The target is a putative PIN-family toxin from a toxin-antitoxin system of Candidatus Roizmanbacteria: MEQIPIFLDTDVIISALISSKGAAFTILNNQMLQKIVSKYIVEEVTEVCRRLKISKQKQSTLKNLTQISVQLKKEELMKTFAGYVLDQEDCHVVAGAVISGTKFLLTYNLKDYRTLKISNDLSVMVMSPGTFLQYLRSL

The starting binder is a 116-residue nanobody: QVQLQESGGGLVQAGGSLRLSCAASGNIDDNFPVGWYRQAPGKEREFVAGIYRGVAAYADSVKGRFTISRDNAKNTVYLQMNSLKPEDTAVYYCAANFLVAGKSYWGQGTQVTVSS

Predicted complex (target, then binder):
């Protein structure tokens, strides 16, 4: 049975590490989903984990993430992706999702993404974790 | 309609190189993400490399060894595979992600076998 590839923003991963009771935790532990992140996301998660003192035992669930590397520096991604985000620091998130061929980008910070433009131009659906679980149930 | 056909697979010794091609019969341009995926026996299909408007991304397992490129004049996407390892053995597929209707177009795959 083929897994459904999804791309995860930093806030989704952190939410899953902090609480076992939410949609993000359910998604990270769902074996039918291929959880994809870029090295930029991993760097952000690592820094947040260090700052919040999240244990290395909890961080062991991150080894189930599929990591990809986007070739350009974050600043250089703005030439291609700035039109899809309100905060240019988020260009790397859109880049990772589209280039890895994922159709779902999960984030809690939907207002920072131009979701209709991303869907129309790039065929990536930007959703909250909760909305994505509702989508899965409708399948 | 887009039809994709992979070629360039085969048997190669570890440390060797292969170049895969993905030829498209319909118009694909820089506005469509195109990628290479692979599936080994008994394993899930996994992302290998992708390209969109000149920006490439790679799975960590192949970064530094594989290079994706696109030739718009030939309507073809390439995967240059260097320093091949036995764990690279798989069927390799190319896919173009279509924006309208949410459809992805896949080739039939090409076998790559890396002997130790």
């Amino acid at each position: 049975m083929e897994q459904i590839p999804i791309f995860l923003d930093t806030d989704v991963i952190i939410s899953a590490l902090i609480s076992s009771k939410g949609a993000a935790f359910t998604i990270l532990n769902n074996q039918m989903l291929q959880k994809i992140v870029s090295k930029y996301i991993v760097e952000e998660v690592t820094e947040v984990c260090r700052r919040l003192k999240i244990s290395k035992q909890k961080q062991s669930t991150l080894k189930n993430l599929t990591q990809i590397s986007v070739q350009l520096k974050k600043e250089e991604l703005m030439k291609t992706f700035a039109g899809y985000v309100l905060d240019q620091e988020d260009c790397h998130v859109v880049a990772g999702a589209v280039i890895s061929g994922t159709k779902f980008l999960l984030t809690y910070n939907l207002k920072d993404y131009r979701t209709l433009k991303i869907s129309n131009d790039l065929s990536v659906m930007v959703m909250s974790p909760g909305t994505f679980l509702q989508y899965l149930r409708s399948l | 309609q887009v039809q994709l056909q992979e070629s360039g697979g085969g048997l190669v010794q570890a440390g060797g190189s292969l170049r895969l091609s993905c030829a498209a019969s319909g118009n694909i341009d820089d506005n469509f993400p195109v990628g290479w995926y692979r599936q080994a026996p008994g394993k899930e299909r996994e992302f290998v490399a992708g390209i969109y408007r000149g920006v490439a991304a790679y799975a960590d397992s192949v970064k530094g060894r594989f290079t994706i490129s696109r030739d718009n004049a030939k309507n073809t996407v390439y995967l240059q595979m260097n320093s091949l390892k036995p764990e690279d053995t798989a069927v390799y597929y190319c896919a173009a992600n279509f924006l309208v209707a949410g459809k992805s177009y896949w080739g039939q795959g090409t076998q790559v076998t890396v002997s130790s």

The site combines an exposed strand, target T66 to V70 continuing into Q71, with a largely hydrophobic helical patch around F81, V98, I99 and L122. The nanobody's CDR2 pairs with the strand through backbone hydrogen bonds and covers the patch with help from framework F47, while CDR3 reaches target K103 and D121 to S123. Residues are numbered sequentially along each chain, not by an antibody scheme. All structures and outcomes here come from computation, and none has been measured. Each mutant is built on and compared with the incumbent, the best design so far.

What happens with A57I, which enlarges a CDR2 alanine resting against target V70 and I99? The mutant comes out far behind in the prediction, and the starting design stays. No reliable binding arrangement emerges, so it is only an inference that the space between strand and helix is too tight for isoleucine.

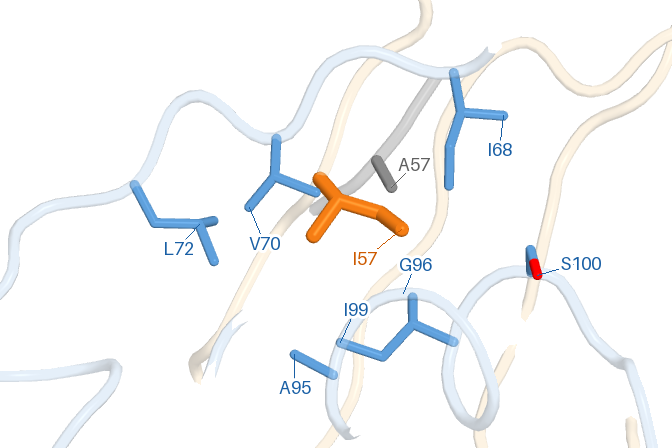
A57I is shown near target I68, V70 and I99, with the old side chain gray, the new one orange and target residues blue. Only one of the repeated predictions is pictured each time, with dashes for its possible hydrogen bonds; the description keeps to bonds found in a majority of the models.

How about V100P + S104T in CDR3, where the valine has no lasting target contact and the serine hydrogen-bonds to target K103? The pair is expected to help, and both swaps enter the incumbent. T104 keeps the bond, P100 finds no steady partner, and binder E44 loses its bond to the backbone of target Q3. The contacts do not explain the gain, though proline might stiffen the loop in a useful shape.

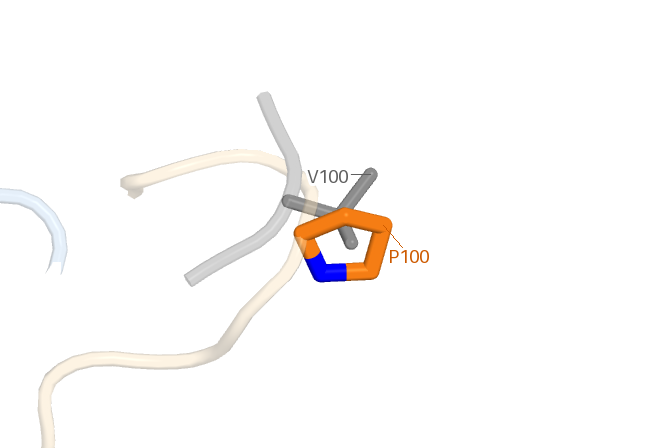
V100P is shown with no target residue close enough to draw.

In CDR2, Y52 lies against target T80, F81, V98 and L122, and A57 against V70 and I99. What does Y52L + A57S do? It is expected to hurt badly and is dropped. The binder can no longer be placed with confidence. Removing an aromatic ring and adding a hydroxyl could each spoil a hydrophobic fit, but this mutant cannot separate them.

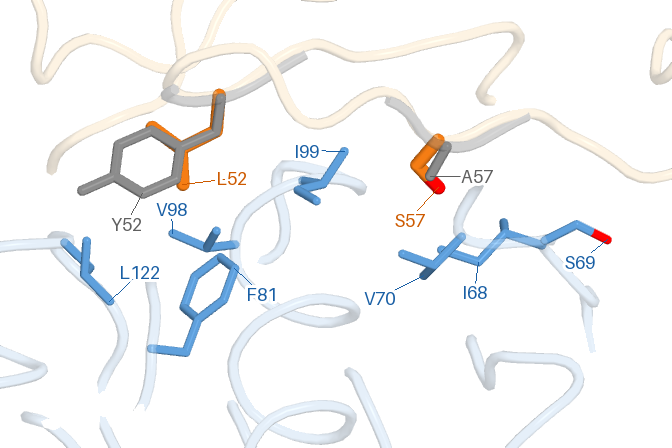
Y52L + A57S is laid onto the earlier design's pose, near target V70, F81, V98, I99 and L122.

The binder's own K103, in CDR3, only grazes the target's K103. Does K103L matter? It comes out ahead in the prediction and is carried forward. The leucine makes no persistent target contact, so the benefit may come from removing a positive charge near another positive charge.

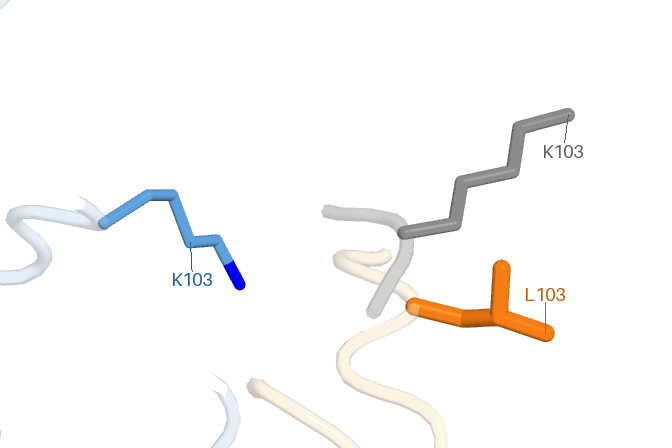
The binder's K103L swap is shown beside target K103.

Binder P100 now rests against target D121, and the backbone of G102 hydrogen-bonds to target K103. What follows from P100V + G102S? The prediction puts this mutant far behind the incumbent. S102 keeps the backbone bond, but V100 has no steady contact, and among other shifts binder N97 loses its bond to target K103. Proline restricts a backbone and glycine permits unusual turns, so replacing both may reshape the loop.

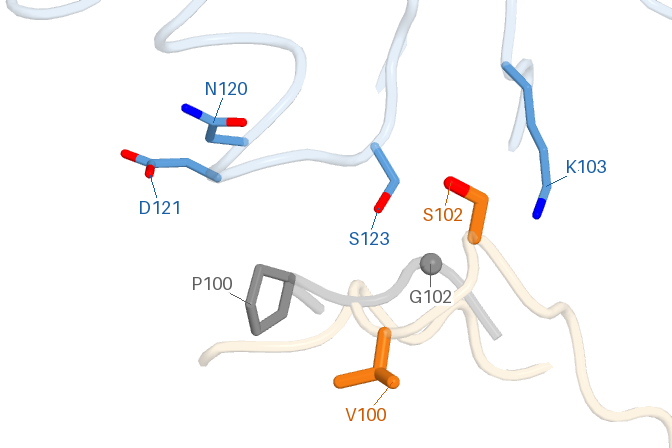
P100V + G102S is shown with target K103, N120, D121 and S123.

What about V55P, at a CDR2 valine touching target E76, L77, F81 and I99? The swap is expected to hurt greatly, and it yields no dependable complex. Proline lacks a backbone NH and restricts the chain's angles, which may distort the approach to the strand pairing that begins at the next residue.

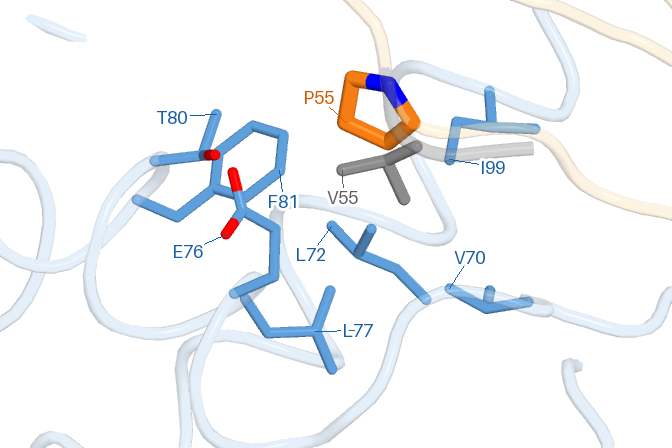
V55P is shown among target L72, E76, L77, F81 and I99.

Binder A56 lies against target Q71, and their backbones share a hydrogen bond. How does A56S fare? It comes out about level, so the incumbent keeps alanine. Serine preserves the backbone bond and adds another hydrogen bond to Q71. That bond may simply replace one with water, leaving little net gain.

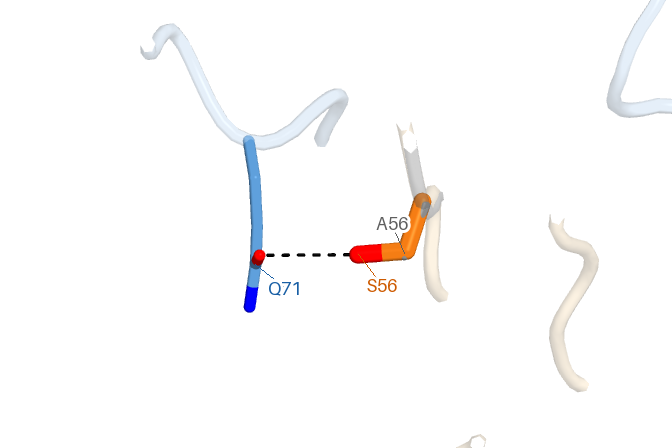
A56S is shown beside target Q71.

With CDR3 now altered, what does A57I do at the alanine that still touches target V70 and I99? Again it falls far behind in the prediction. This time there is a structure to inspect: isoleucine reaches target I68 as well as V70 and I99, while binder P33 loses contact with target V98. The extra bulk may prop the surfaces apart, so an added local contact need not mean a better overall fit.

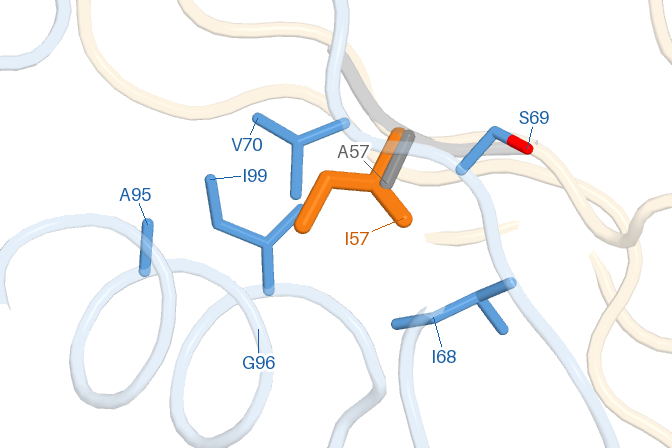
A57I is shown with target I68, S69, V70 and I99.

In CDR3, A101 only brushes target S123, and T104 now only brushes target K103. What comes of A101M + T104G? The pair is expected to hurt and is set aside. Neither new residue holds a target contact, and CDR2 shifts, with Y52 leaving target V98 and V55 trading target E76 and L77 for L72. Glycine may loosen the loop, although methionine could share the blame.

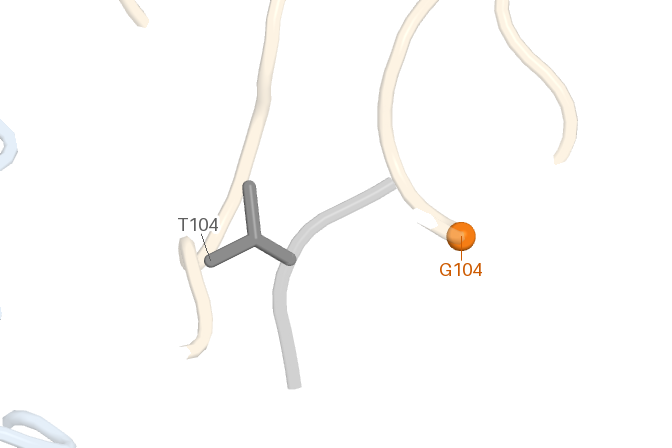
T104G is shown with the old binder laid onto the new pose and no target residue near enough to draw.

Binder I51, in CDR2, makes only glancing contact with target I99. How does the much larger side chain of I51W compare? It comes out behind the incumbent. Tryptophan engages I99 no more closely, while binder Y52 loses target T80 and binder P100 loses target D121. The ring probably disturbs its neighbours without adding useful surface.

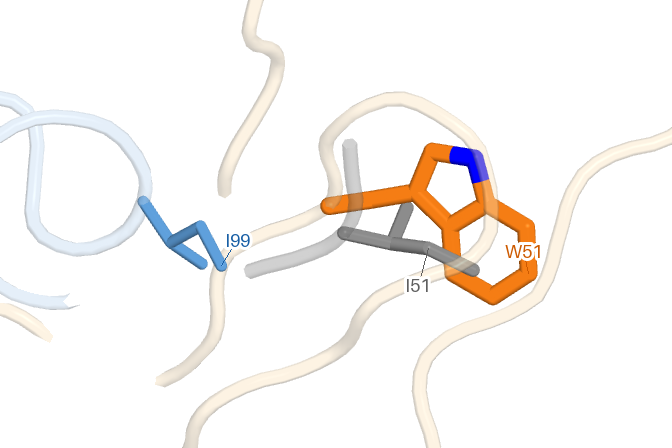
I51W is shown near target I99.

What of G50D + A56Q, where the glycine sits just within reach of target I99 and the alanine pairs with the backbone of target Q71? This mutant trails by a wide margin in the prediction, with no trustworthy placement on the target. A charged group crowded against a hydrophobic patch is a plausible cause, but the glutamine's part is not isolated.

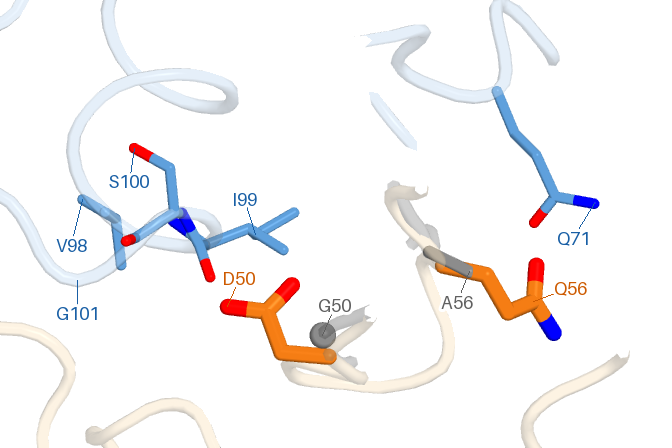
G50D + A56Q is laid onto the earlier design's pose, near target Q71, V98, I99 and S100.

Binder A57 touches target V70 and I99, while N97 in CDR3 hydrogen-bonds to target K103. Where does A57T + N97Q land? It lands far behind the incumbent, and its binding geometry is uncertain. Branched threonine may crowd position 57 as isoleucine seems to, or the longer glutamine may misplace its amide.

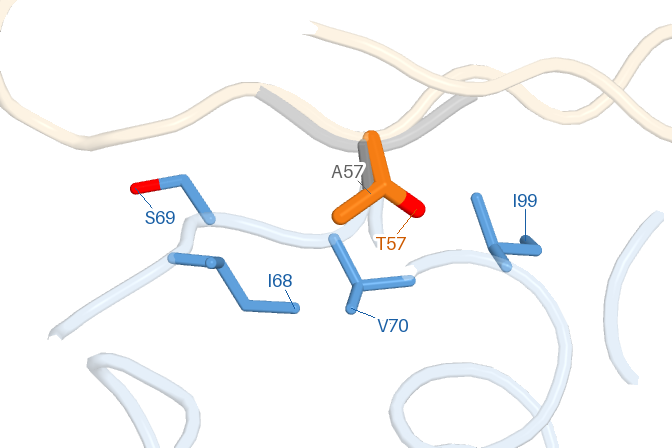
A57T is shown with the mutant laid onto the earlier design's pose, beside target I68, S69, V70 and I99.

What does G102D do on its own, at the glycine whose backbone bonds to target K103? It is expected to hurt severely. Despite its opposite charge, aspartate only skims that lysine, and both the backbone bond and the bond from binder N97 disappear. Together with the earlier serine mutant, this suggests that the loop needs glycine's small size or backbone freedom.

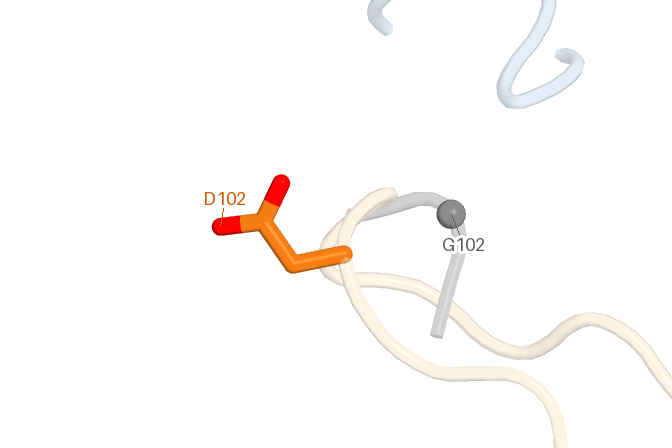
G102D is shown with the old binder laid onto the new pose and no target residue within drawing distance.

And Y52L alone, at a tyrosine now spanning target T80, F81, V98, I99 and L122? The prediction leaves it far behind. Leucine retains only F81 and V98, so hydrophobicity alone appears insufficient without tyrosine's breadth and reach. This swap could account for the earlier Y52L + A57S result, leaving the serine's effect unknown.

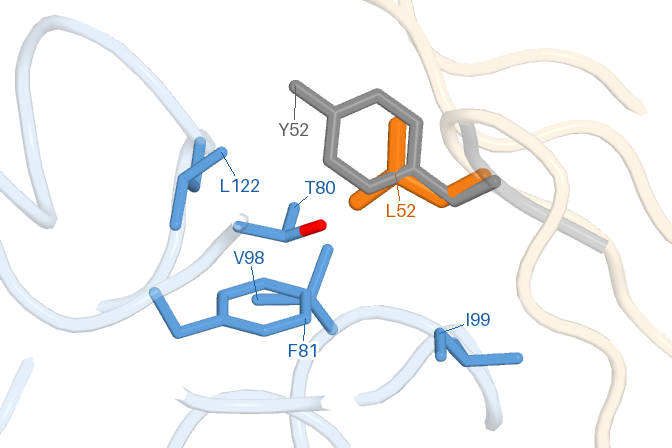
Y52L is shown against target T80, F81, V98, I99 and L122.

In CDR1, P33 rests on target V98, and in CDR2, A59 lightly touches target Q67 and I68. What happens with P33H + A59Q? The mutant comes out ahead in the prediction and becomes the incumbent. Histidine lies against target I99 and hydrogen-bonds to its backbone, while glutamine reaches target T66. The backbones of binder L99 and G102 gain bonds to target S123, although the losses include binder Y37's bond to target S100. The longer polar side chains may suit the rim of the hydrophobic patch, but neither can be credited alone.

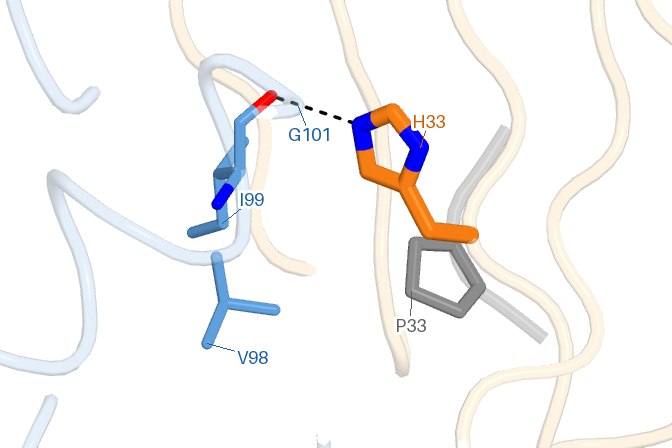
P33H is shown with target V98, I99 and G101.

Binder R53 leans on target T80, and P100 now sits loosely beside target N120, D121 and S123. How does R53P + P100L fare? It is expected to hurt a great deal. P53 hardly reaches T80, and L100 remains as loosely engaged as the proline was. Several hydrogen bonds return elsewhere, but binder Q59 loses target T66 and G102 loses its bond to target S123. Adding a proline to one loop and removing one from another may alter the shape of either.

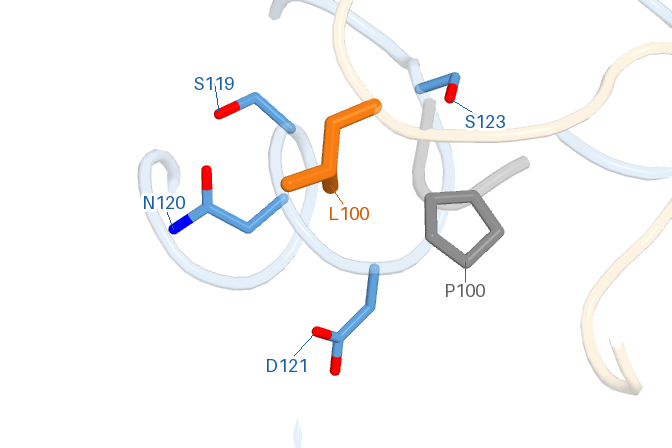
P100L is shown near target S119, N120, D121 and S123.

What if that same loosely held proline changes by itself, as P100T? The prediction is essentially unchanged, and the incumbent keeps proline. Threonine settles against target D121 with no evident benefit. Proline therefore seems dispensable here, which cautions against attributing the earlier paired results to position 100.

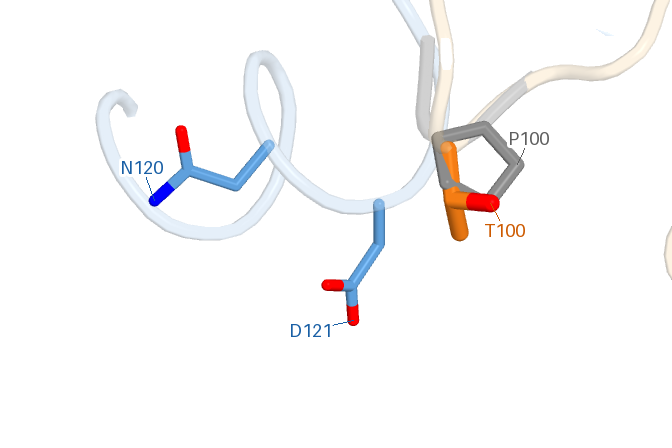
P100T is shown beside target N120 and D121.

What does Y52Q do, with the tyrosine now touching target F81, V98 and L122? The mutant comes out far behind, with no convincing bound arrangement, and is discarded. Flexible, polar glutamine is probably a poor cover for this hydrophobic surface, and like leucine it lacks the broad ring.

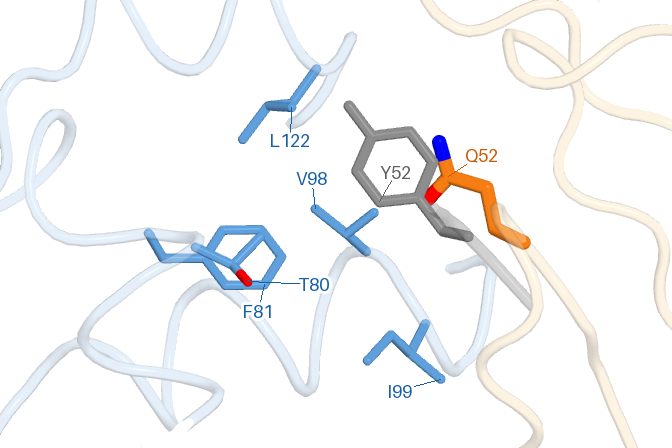
Y52Q is shown among target T80, F81, V98, I99 and L122.

The best design overall carries P33H + A59Q + V100P + K103L + S104T. It comes out far ahead of the start in the prediction, with a confidently modelled interface.

Its sequence is: QVQLQESGGGLVQAGGSLRLSCAASGNIDDNFHVGWYRQAPGKEREFVAGIYRGVAAYQDSVKGRFTISRDNAKNTVYLQMNSLKPEDTAVYYCAANFLPAGLTYWGQGTQVTVSS

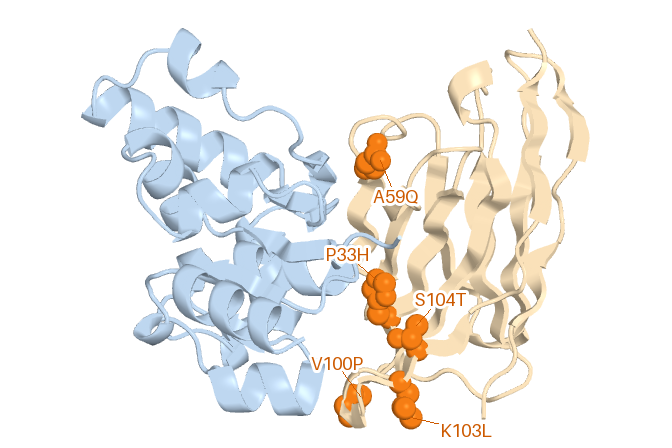
The whole final complex is shown with the target pale blue, the binder pale orange and the side chains that differ from the start as orange spheres.

Against this target, the predictions favor a binder that preserves the close fit of CDR2: a broad aromatic Y52 over target F81, V98 and L122, a compact hydrophobic V55 against target L72 and I99, and a small A57 against target V70 and I99. The backbones of binder A56, Y58 and D60 pair with target Q71, S69 and Q67. Framework F47 adds hydrophobic contact and R45 forms a salt bridge with target E2, though no mutant tests either.

Around that core, the predictions favor binder H33 and Q59 together, glycine at 102, and leucine over lysine at 103 near the target's own lysine. P100 and T104 are expected to help as a pair, while serine at 56 and threonine at 100 are tolerated. The swaps to avoid are isoleucine at 57, tryptophan at 51, leucine or glutamine at 52, proline at 55 and aspartate at 102. Aspartate at 50, proline at 53 and glycine at 104 are also suspect, although each appears only alongside another swap.